# Exploring a nanobody's interface with a YqcC-like protein

The target is a YqcC-like domain-containing protein from Vibrio.

Target sequence: MSRTLQLHCVLQQLEAELRRCQLWQSQPPSAQALSSQEPFAIDTLAPHEWLQWVFMPRMLALIEAEAPLPRGFALTPYFEEVWKDTPSHQPLLVLVMDIDRVCA

Starting nanobody, numbered sequentially rather than by an antibody scheme: QVQLQESGGGLVQPGGSLRLSCAASGFTISDYNVSWVRQAPGEGREWVSGILPFIGIFDYADSVKGRFTIARDNVKNTLYLLMDSLKSDDTAVYYCAKDGDPIEMNGIDSMDSWGQGTQVTVSS

Modelled complex:
């Protein structure tokens, strides 16, 4: 299975899990919040908002364009820290770990 | 002309803290993968931390996670490394390096511009 197909499958599972946890939003954050230049938009977005509104759309756009995917990055350390006291988010963290493995 | 200038190194006790700065000129620091790389005496170079603008994330080597914080000031065109809980193993020359590839996560071999480095020494 190609890396692109694997990533697409993980992103679909991530959306499903965000919906199951009632974290998936129907309305986007403000244009100002989405324009953050800070890594992870840590000044304007919650971690789950960054996933839904920044990371996933960017990766899906690359998949749709058949463009090279970014590789070698690690999301897990950030999400481990921000969700360390939120056991209900563990299934989301597993999917974040899968993204790191697929994009290695 | 692309230039990177590190500063802020020095002598510090174990457990101490330092803040390194890397002033960039000749390019917009937020458009490229810019990283801290260190080299201990007699060792090869080790990637420490970087900011990846396309994804919009920061990342750290396992050896520094939880102790170092990378930051960027886009107005001053400057990259920072806040180093806490310093250990003797952190003793090295610290370099700021720019990658020419804005998308792929990069090893040291893909860096196209380097600063002169700043010495960090951690000793009791």
């Amino acid at each position: 299975m190609s890396r692109t197909l694997q990533l697409h499958c993980v992103l679909q599972q991530l959306e499903a899990e965000l919906r199951r946890c009632q974290l998936w939003q129907s309305q986007p954050p403000s244009a100002q919040a989405l324009s953050s230049q800070e890594p992870f938009a840590i000044d304007t977005l919650a971690p789950h908002e960054w996933l839904q509104w920044v990371f996933m759309p960017r990766m899906l756009a690359l998949i749709e364009a058949e463009a090279p995917l970014p590789r070698g990055f690690a999301l897990t350390p950030y999400f481990e820290e921000v969700w360390k006291d939120t056991p209900s988010h563990q299934p989301l963290l597993v999917l974040v770990m899968d993204i790191d493995r697929v994009c290695a | 002309q692309v230039q990177l200038q590190e500063s802020g190194g020095g002598l510090v006790q174990p457990g101490g803290s330092l803040r390194l700065s890397c002033a960039a000129s000749g390019f917009t620091i937020s458009d490229y993968n810019v990283s801290w790389v260190r080299q201990a005496p007699g060792e090869g170079r080790e990637w420490v931390s970087g900011i990846l603008p396309f994804i919009g994330i920061f990342d750290y080597a396992d050896s520094v996670k939880g102790r170092f914080t990378i930051a960027r000031d886009n107005v001053k065109n400057t990259l920072y490394l806040l180093m806490d809980s310093l250990k003797s193993d952190d003793t090295a020359v610290y370099y700021c390096a720019k990658d020419g590839d804005p998308i792929e996560m990069n090893g040291i071999d893909s860096m196209d511009s380097w600063g002169q480095g700043t010495q960090v020494t951690v000793s009791s």

All structures and binding effects described here are computed predictions, and none has been checked by experiment.

## 1. What does G56A do to the starting design?

G56A comes out behind in the prediction and is dropped. Gly56, in the binder's CDR2 loop, forms a backbone-to-backbone hydrogen bond with target Phe40. With alanine there, the binder cannot be placed reliably. This close approach may depend on glycine's small size or its freedom to adopt unusual backbone angles.

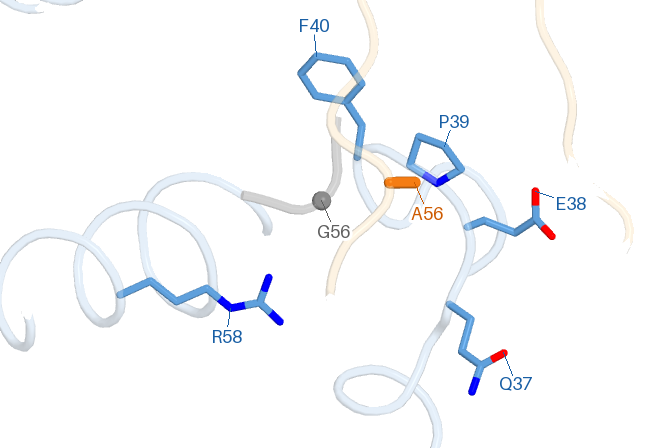
G56A is overlaid on the earlier pose, with the old residue in gray, the new one in orange and target residues, including Pro39 and Phe40, in blue. In every panel, a dashed line is a polar contact in that particular model; the text counts only contacts that most of the models share.

## 2. How does I55L+D59V fare?

This candidate ranks worse, so the starting sequence remains the working design. In CDR2, Ile55 lies against target Trp50, Phe55, Pro70 and Phe73, and its backbone hydrogen-bonds to target Arg58. Binder Asp59 hydrogen-bonds to the backbone of target Ala74. Leucine changes the branching at a hydrophobic patch, and valine's side chain cannot form a hydrogen bond. Either could be responsible, and the new pose is too uncertain to tell.

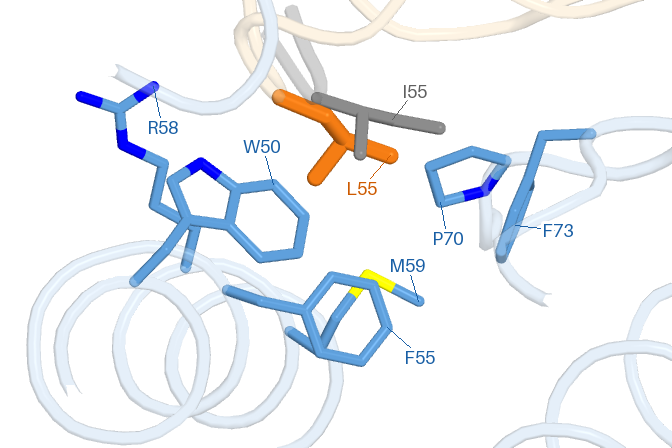
I55L is shown among target Trp50, Phe55, Arg58, Met59, Pro70 and Phe73.

## 3. Does P53L make a difference?

P53L ranks about level with the working design and is not kept. Proline and leucine at this CDR2 position both only graze target Arg58, so the larger side chain seems to add little to the interface.

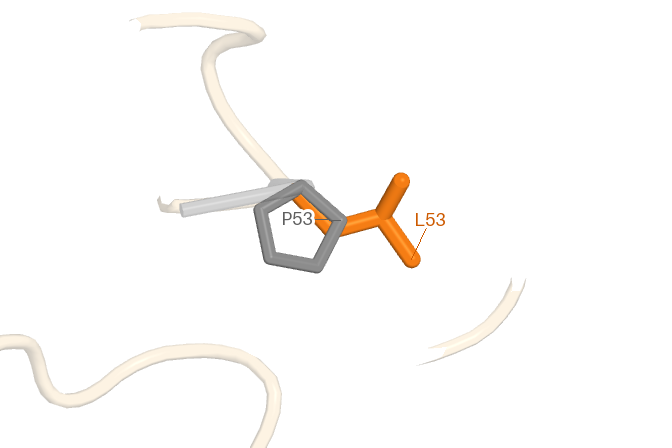
P53L is shown with no target residue near enough to draw.

## 4. What happens with I55F?

I55F is expected to be a weaker binder and is set aside. The binder's isoleucine fits against target Trp50, Phe55, Pro70 and Phe73, whereas phenylalanine yields no dependable pose. An aromatic ring might seem suited to such neighbors, but it is probably too large or too flat for the space between them.

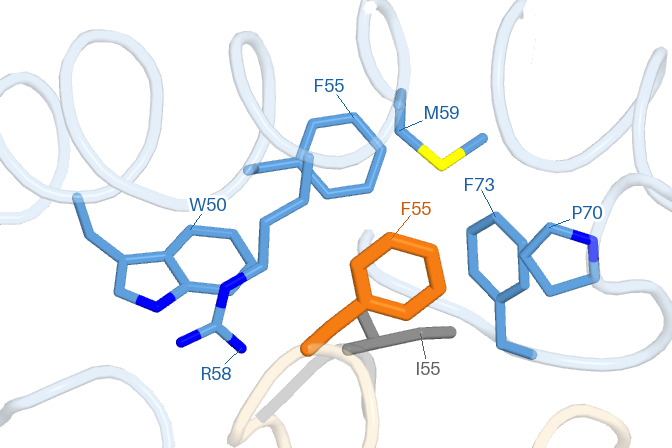
I55F appears with target residues including Trp50, Phe55, Pro70 and Phe73.

## 5. How does L52M+N106R compare?

The pair comes out ahead in the prediction and becomes the working design. In CDR2, Leu52 brushes target Phe73, while the more flexible Met52 brushes target Pro70. In CDR3, neither Asn106 nor the positively charged Arg106 makes a lasting contact with the target. These contacts do not explain the gain, and neither replacement can be credited alone.

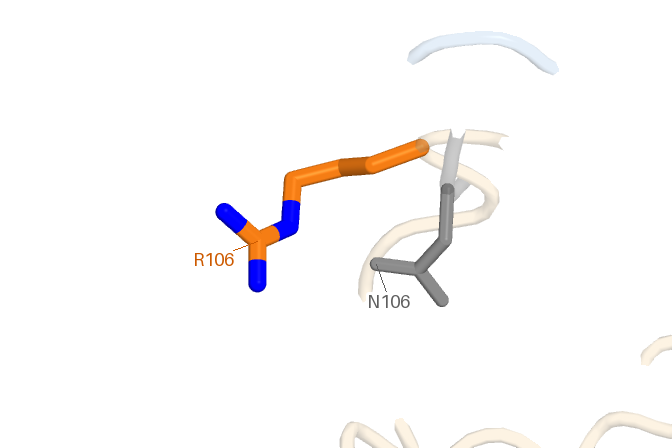
N106R is shown without target residues, as none lies close enough.

## 6. What is the effect of P53T?

P53T ranks worse and is discarded. Binder Pro53 has no persistent target contact in the working design, yet threonine leaves the complex poorly defined. Leucine was tolerated here earlier, so losing the proline ring is unlikely to be the whole reason. Threonine, which is polar and branches next to the backbone, may favor a different CDR2 shape.

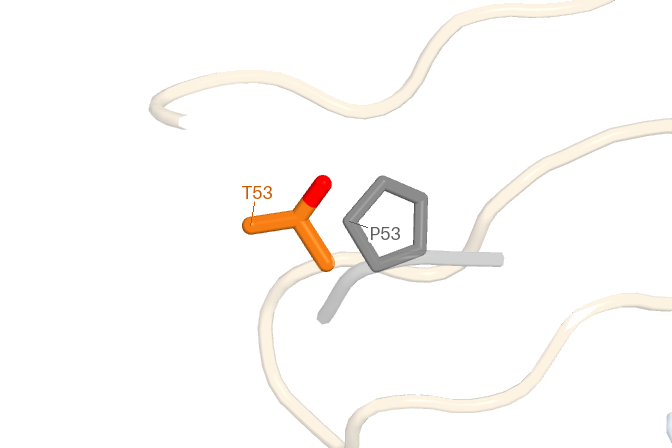
P53T is pictured with no target residue in drawing range.

## 7. Where does I55V land?

I55V falls far behind in the prediction, and isoleucine stays. Valine is just one carbon smaller, but the fit against target Trp50, Phe55, Pro70 and Phe73 gives way to an unreliable pose. Together with the phenylalanine result, this suggests a site that selects for size and shape as well as hydrophobicity.

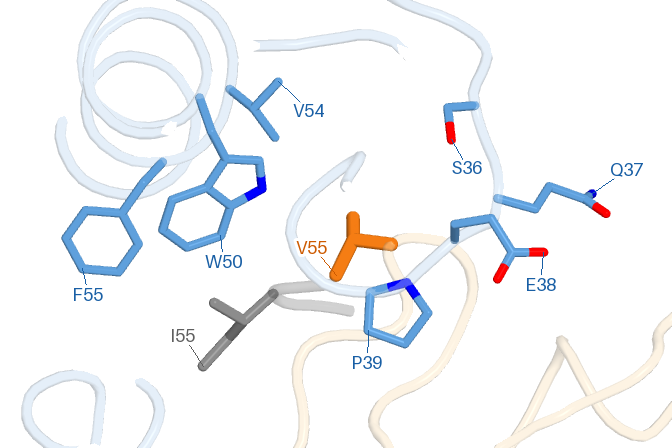
I55V is laid onto the earlier pose near target residues including Pro39, Trp50 and Phe55.

## 8. What does I103Y change?

I103Y is expected to be a much stronger binder and is carried forward. In CDR3, Ile103 rests on target Pro70. Tyr103 instead lies against target Pro68 and forms a backbone-to-backbone hydrogen bond with target Arg71. Aromatic rings often stack well on proline, which may help align CDR3 with this target loop.

Binder Ile55 also shifts, gaining target Met59 while losing Trp50, Phe55 and Pro70, so the change extends beyond CDR3.

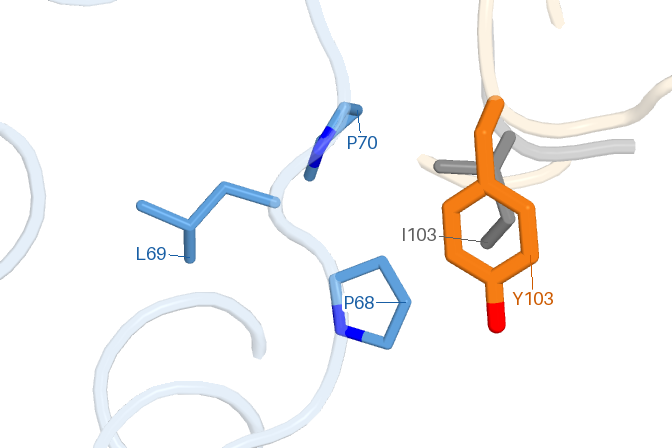
I103Y is shown beside target Pro68, Leu69 and Pro70.

## 9. How does the design respond to D59F?

With D59F it ranks far worse, so aspartate is retained. Binder Asp59 touches target Ala74 and hydrogen-bonds to its backbone, while the phenylalanine candidate has no trustworthy placement. An exposed loop backbone probably suits a small polar partner better than a bulky ring that cannot supply that bond.

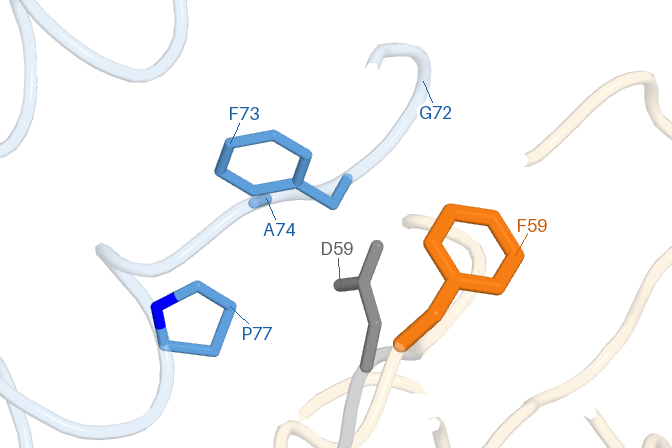
D59F is overlaid on the earlier pose beside target Gly72, Phe73, Ala74 and Pro77.

## 10. What comes of F54L+M105L?

This candidate ranks better and becomes the working design. In CDR2, Leu54 keeps phenylalanine's contacts with target Leu62 and Pro70, and its backbone gains a hydrogen bond to target Arg58. In CDR3, Leu105 keeps the backbone bond with target Arg71 but gives up methionine's contacts with target Gly72 and Phe73.

Nearby, the backbone of binder Pro53 bonds to target Arg58, and binder Arg106 reaches target Gly72. Binder Ile55 trades target Met59 for Phe55, and binder Ile57 loses target Leu75. A smaller residue at 54 may let CDR2 settle against the target helix, though the two replacements are not tested separately.

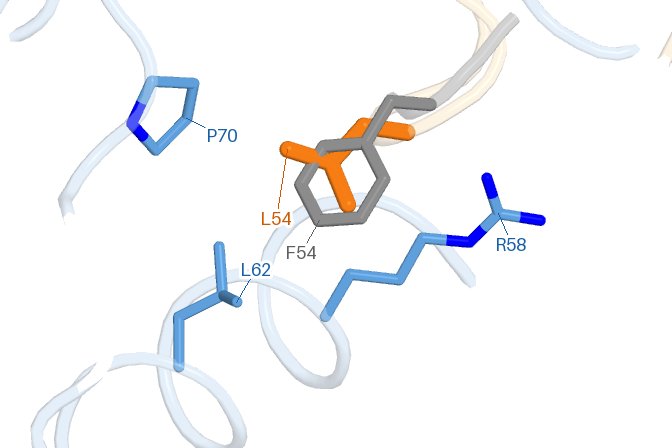
F54L appears with target Arg58, Leu62 and Pro70.

## 11. Does F58M shift the ranking?

F58M comes out about even in the prediction and is not adopted. In CDR2, Phe58 contacts target Pro39, Phe40 and Tyr78. Methionine keeps Pro39 and Phe40 but loses Tyr78, suggesting that a flexible hydrophobic chain can do much of the ring's work.

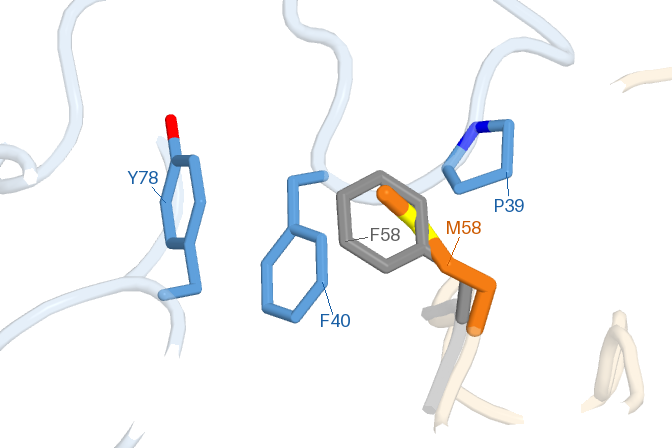
F58M is shown next to target Pro39, Phe40 and Tyr78.

## 12. How does L54Y+R106L perform?

The prediction puts this pair far behind, and neither replacement is kept. In the working design, Leu54 contacts target Leu62 and Pro70 and bonds through its backbone to target Arg58. Binder Arg106 now hydrogen-bonds to the backbone of target Gly72. The candidate's pose is unresolved: tyrosine may crowd the helix, leucine may forfeit the bond to Gly72, or both.

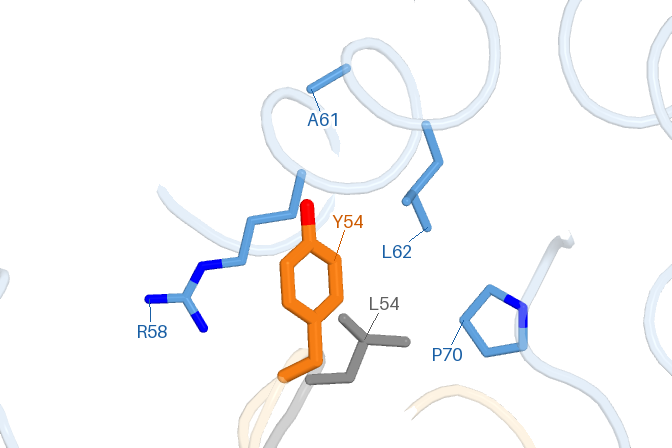
L54Y is drawn with target Arg58, Ala61, Leu62 and Pro70.

## 13. What does the charge reversal E104R do?

E104R is expected to bind about as well as the working design, which stays unchanged. Either residue at this CDR3 position only skims target Arg71, so charge here seems to matter little. Binder Met52 gains contact with target Phe73, and binder Ile57 with target Leu75, without evident benefit.

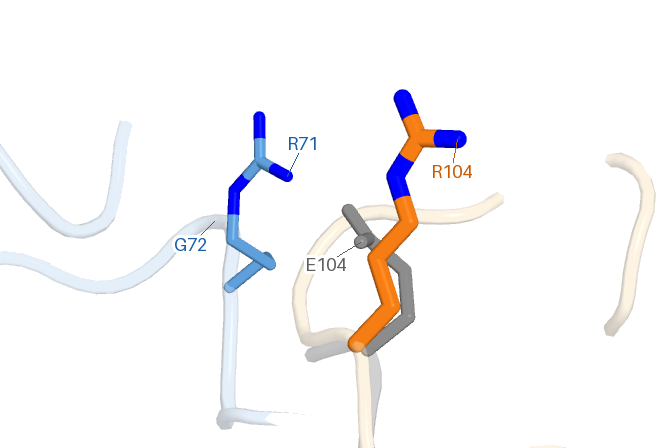
E104R is shown near target Arg71 and Gly72.

## 14. What happens with I57W+E104W?

I57W+E104W ranks far worse and is dropped. In CDR2, Ile57 nestles among target Phe40, Trp50 and Phe73, while binder Glu104 sits at the fringe by target Arg71. With both tryptophans, no reliable arrangement emerges. Crowding at 57 is the likelier cause, since 104 tolerated arginine, but this pair cannot establish that.

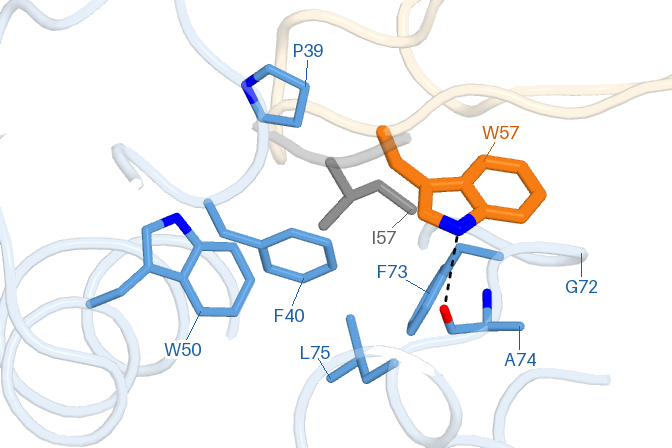
I57W appears among target residues including Phe40, Trp50, Phe73 and Leu75.

## 15. How does L105Q fare?

L105Q is expected to be a weaker binder, so leucine remains. Glutamine preserves the backbone bond with target Arg71 and adds contact with target Gly72 and Phe73. Binder Ile57, Phe58 and Tyr103 also gain target Leu75, Ile42 and Pro70, respectively. The added contacts do not explain the decline. One possibility is the cost of shielding a polar amide from water without giving it a bonding partner.

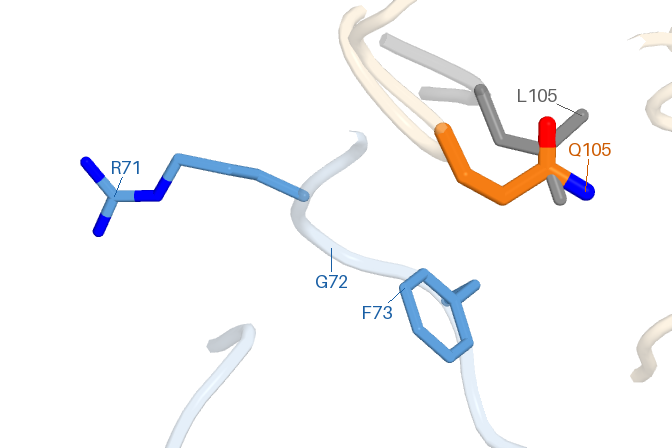
L105Q is shown alongside target Arg71, Gly72 and Phe73.

## 16. Where does I51L+L105H land?

This candidate comes out far behind in the prediction and is set aside. In CDR2, Ile51 sits against target Pro39, which Leu51 hardly reaches. Binder His105 touches target Gly72 and Phe73 but lacks leucine's backbone bond with target Arg71. Binder Leu54 also loses its bond to target Arg58, and binder Arg106 its packing against target Gly72. Both loops appear to loosen, though each replacement's share is unknown.

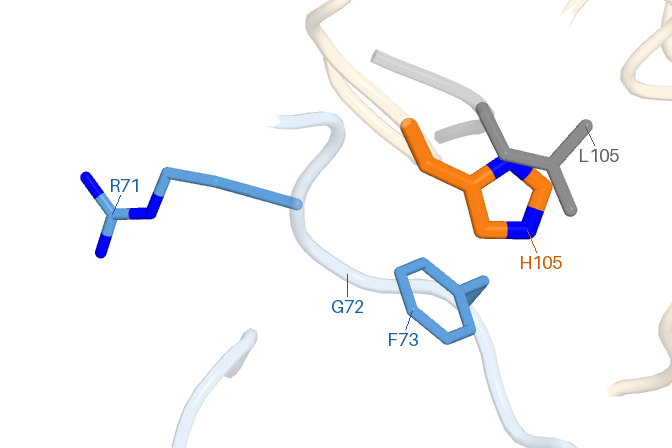
L105H is pictured with target Arg71, Gly72 and Phe73.

## 17. What is the effect of F58W?

F58W ranks better and joins the working design. Tryptophan retains phenylalanine's contacts with target Pro39, Phe40 and Tyr78 and extends to target Ile42. Its broader ring system plausibly covers more of this hydrophobic surface than either phenylalanine or methionine.

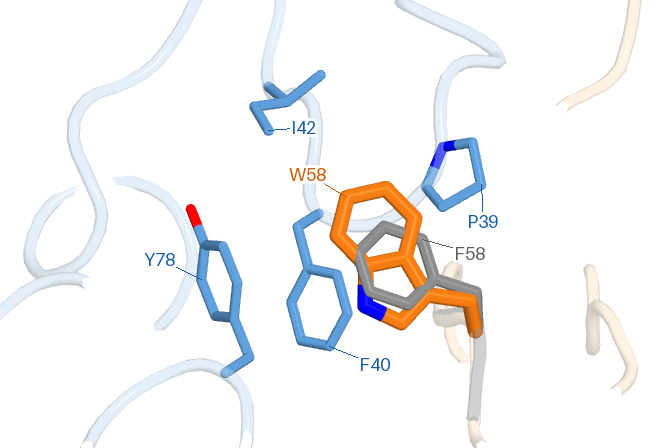
F58W is shown with target Pro39, Phe40, Ile42 and Tyr78.

## Which design ranks highest overall?

The best design carries L52M+F54L+F58W+I103Y+M105L+N106R. It ranks far better than the starting nanobody, and its interface is modeled with confidence.

Final sequence: QVQLQESGGGLVQPGGSLRLSCAASGFTISDYNVSWVRQAPGEGREWVSGIMPLIGIWDYADSVKGRFTIARDNVKNTLYLLMDSLKSDDTAVYYCAKDGDPYELRGIDSMDSWGQGTQVTVSS

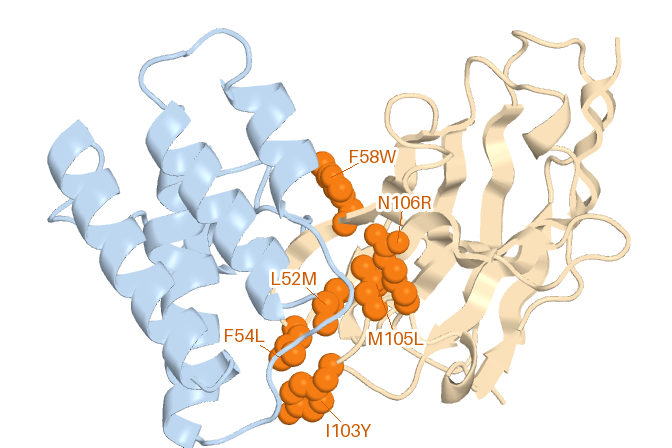
The whole final complex shows the target in pale blue and the binder in pale orange, with side chains that differ from the start as orange spheres.

## What does this target want from a binder?

The predictions favor a closely fitted, largely hydrophobic CDR2. Binder Ile55 and Ile57 meet the target's aromatic cluster of Phe40, Trp50, Phe55 and Phe73, while binder Ile51 rests on target Pro39. A broad aromatic at binder position 58 spans target Pro39, Phe40, Ile42 and Tyr78. Hydrogen bonds frame this core, linking binder Gly56 to target Phe40, binder Asp59 to target Ala74, and the binder backbone at 53 and 54 to target Arg58.

In CDR3, they favor tyrosine at 103 against target Pro68, with backbone bonds from 103 and 105 to target Arg71. Binder Leu54 and Leu105 are supported as a pair, as are Met52 and Arg106. In the framework, Lys65 contacts target Pro77, and Arg72 and Asn74 bond to target Gln37, but no candidate tests them.

The predictions argue against resizing binder Ile55, adding a side chain at 56, or placing threonine at 53, phenylalanine at 59 or glutamine at 105. Tyrosine at 54, tryptophan at 57, leucine at 51 and histidine at 105 are suspect too, though each appears only in a pair. Overall, they favor larger rings at 58 and 103 around a CDR2 core that keeps its shape and hydrogen bonds.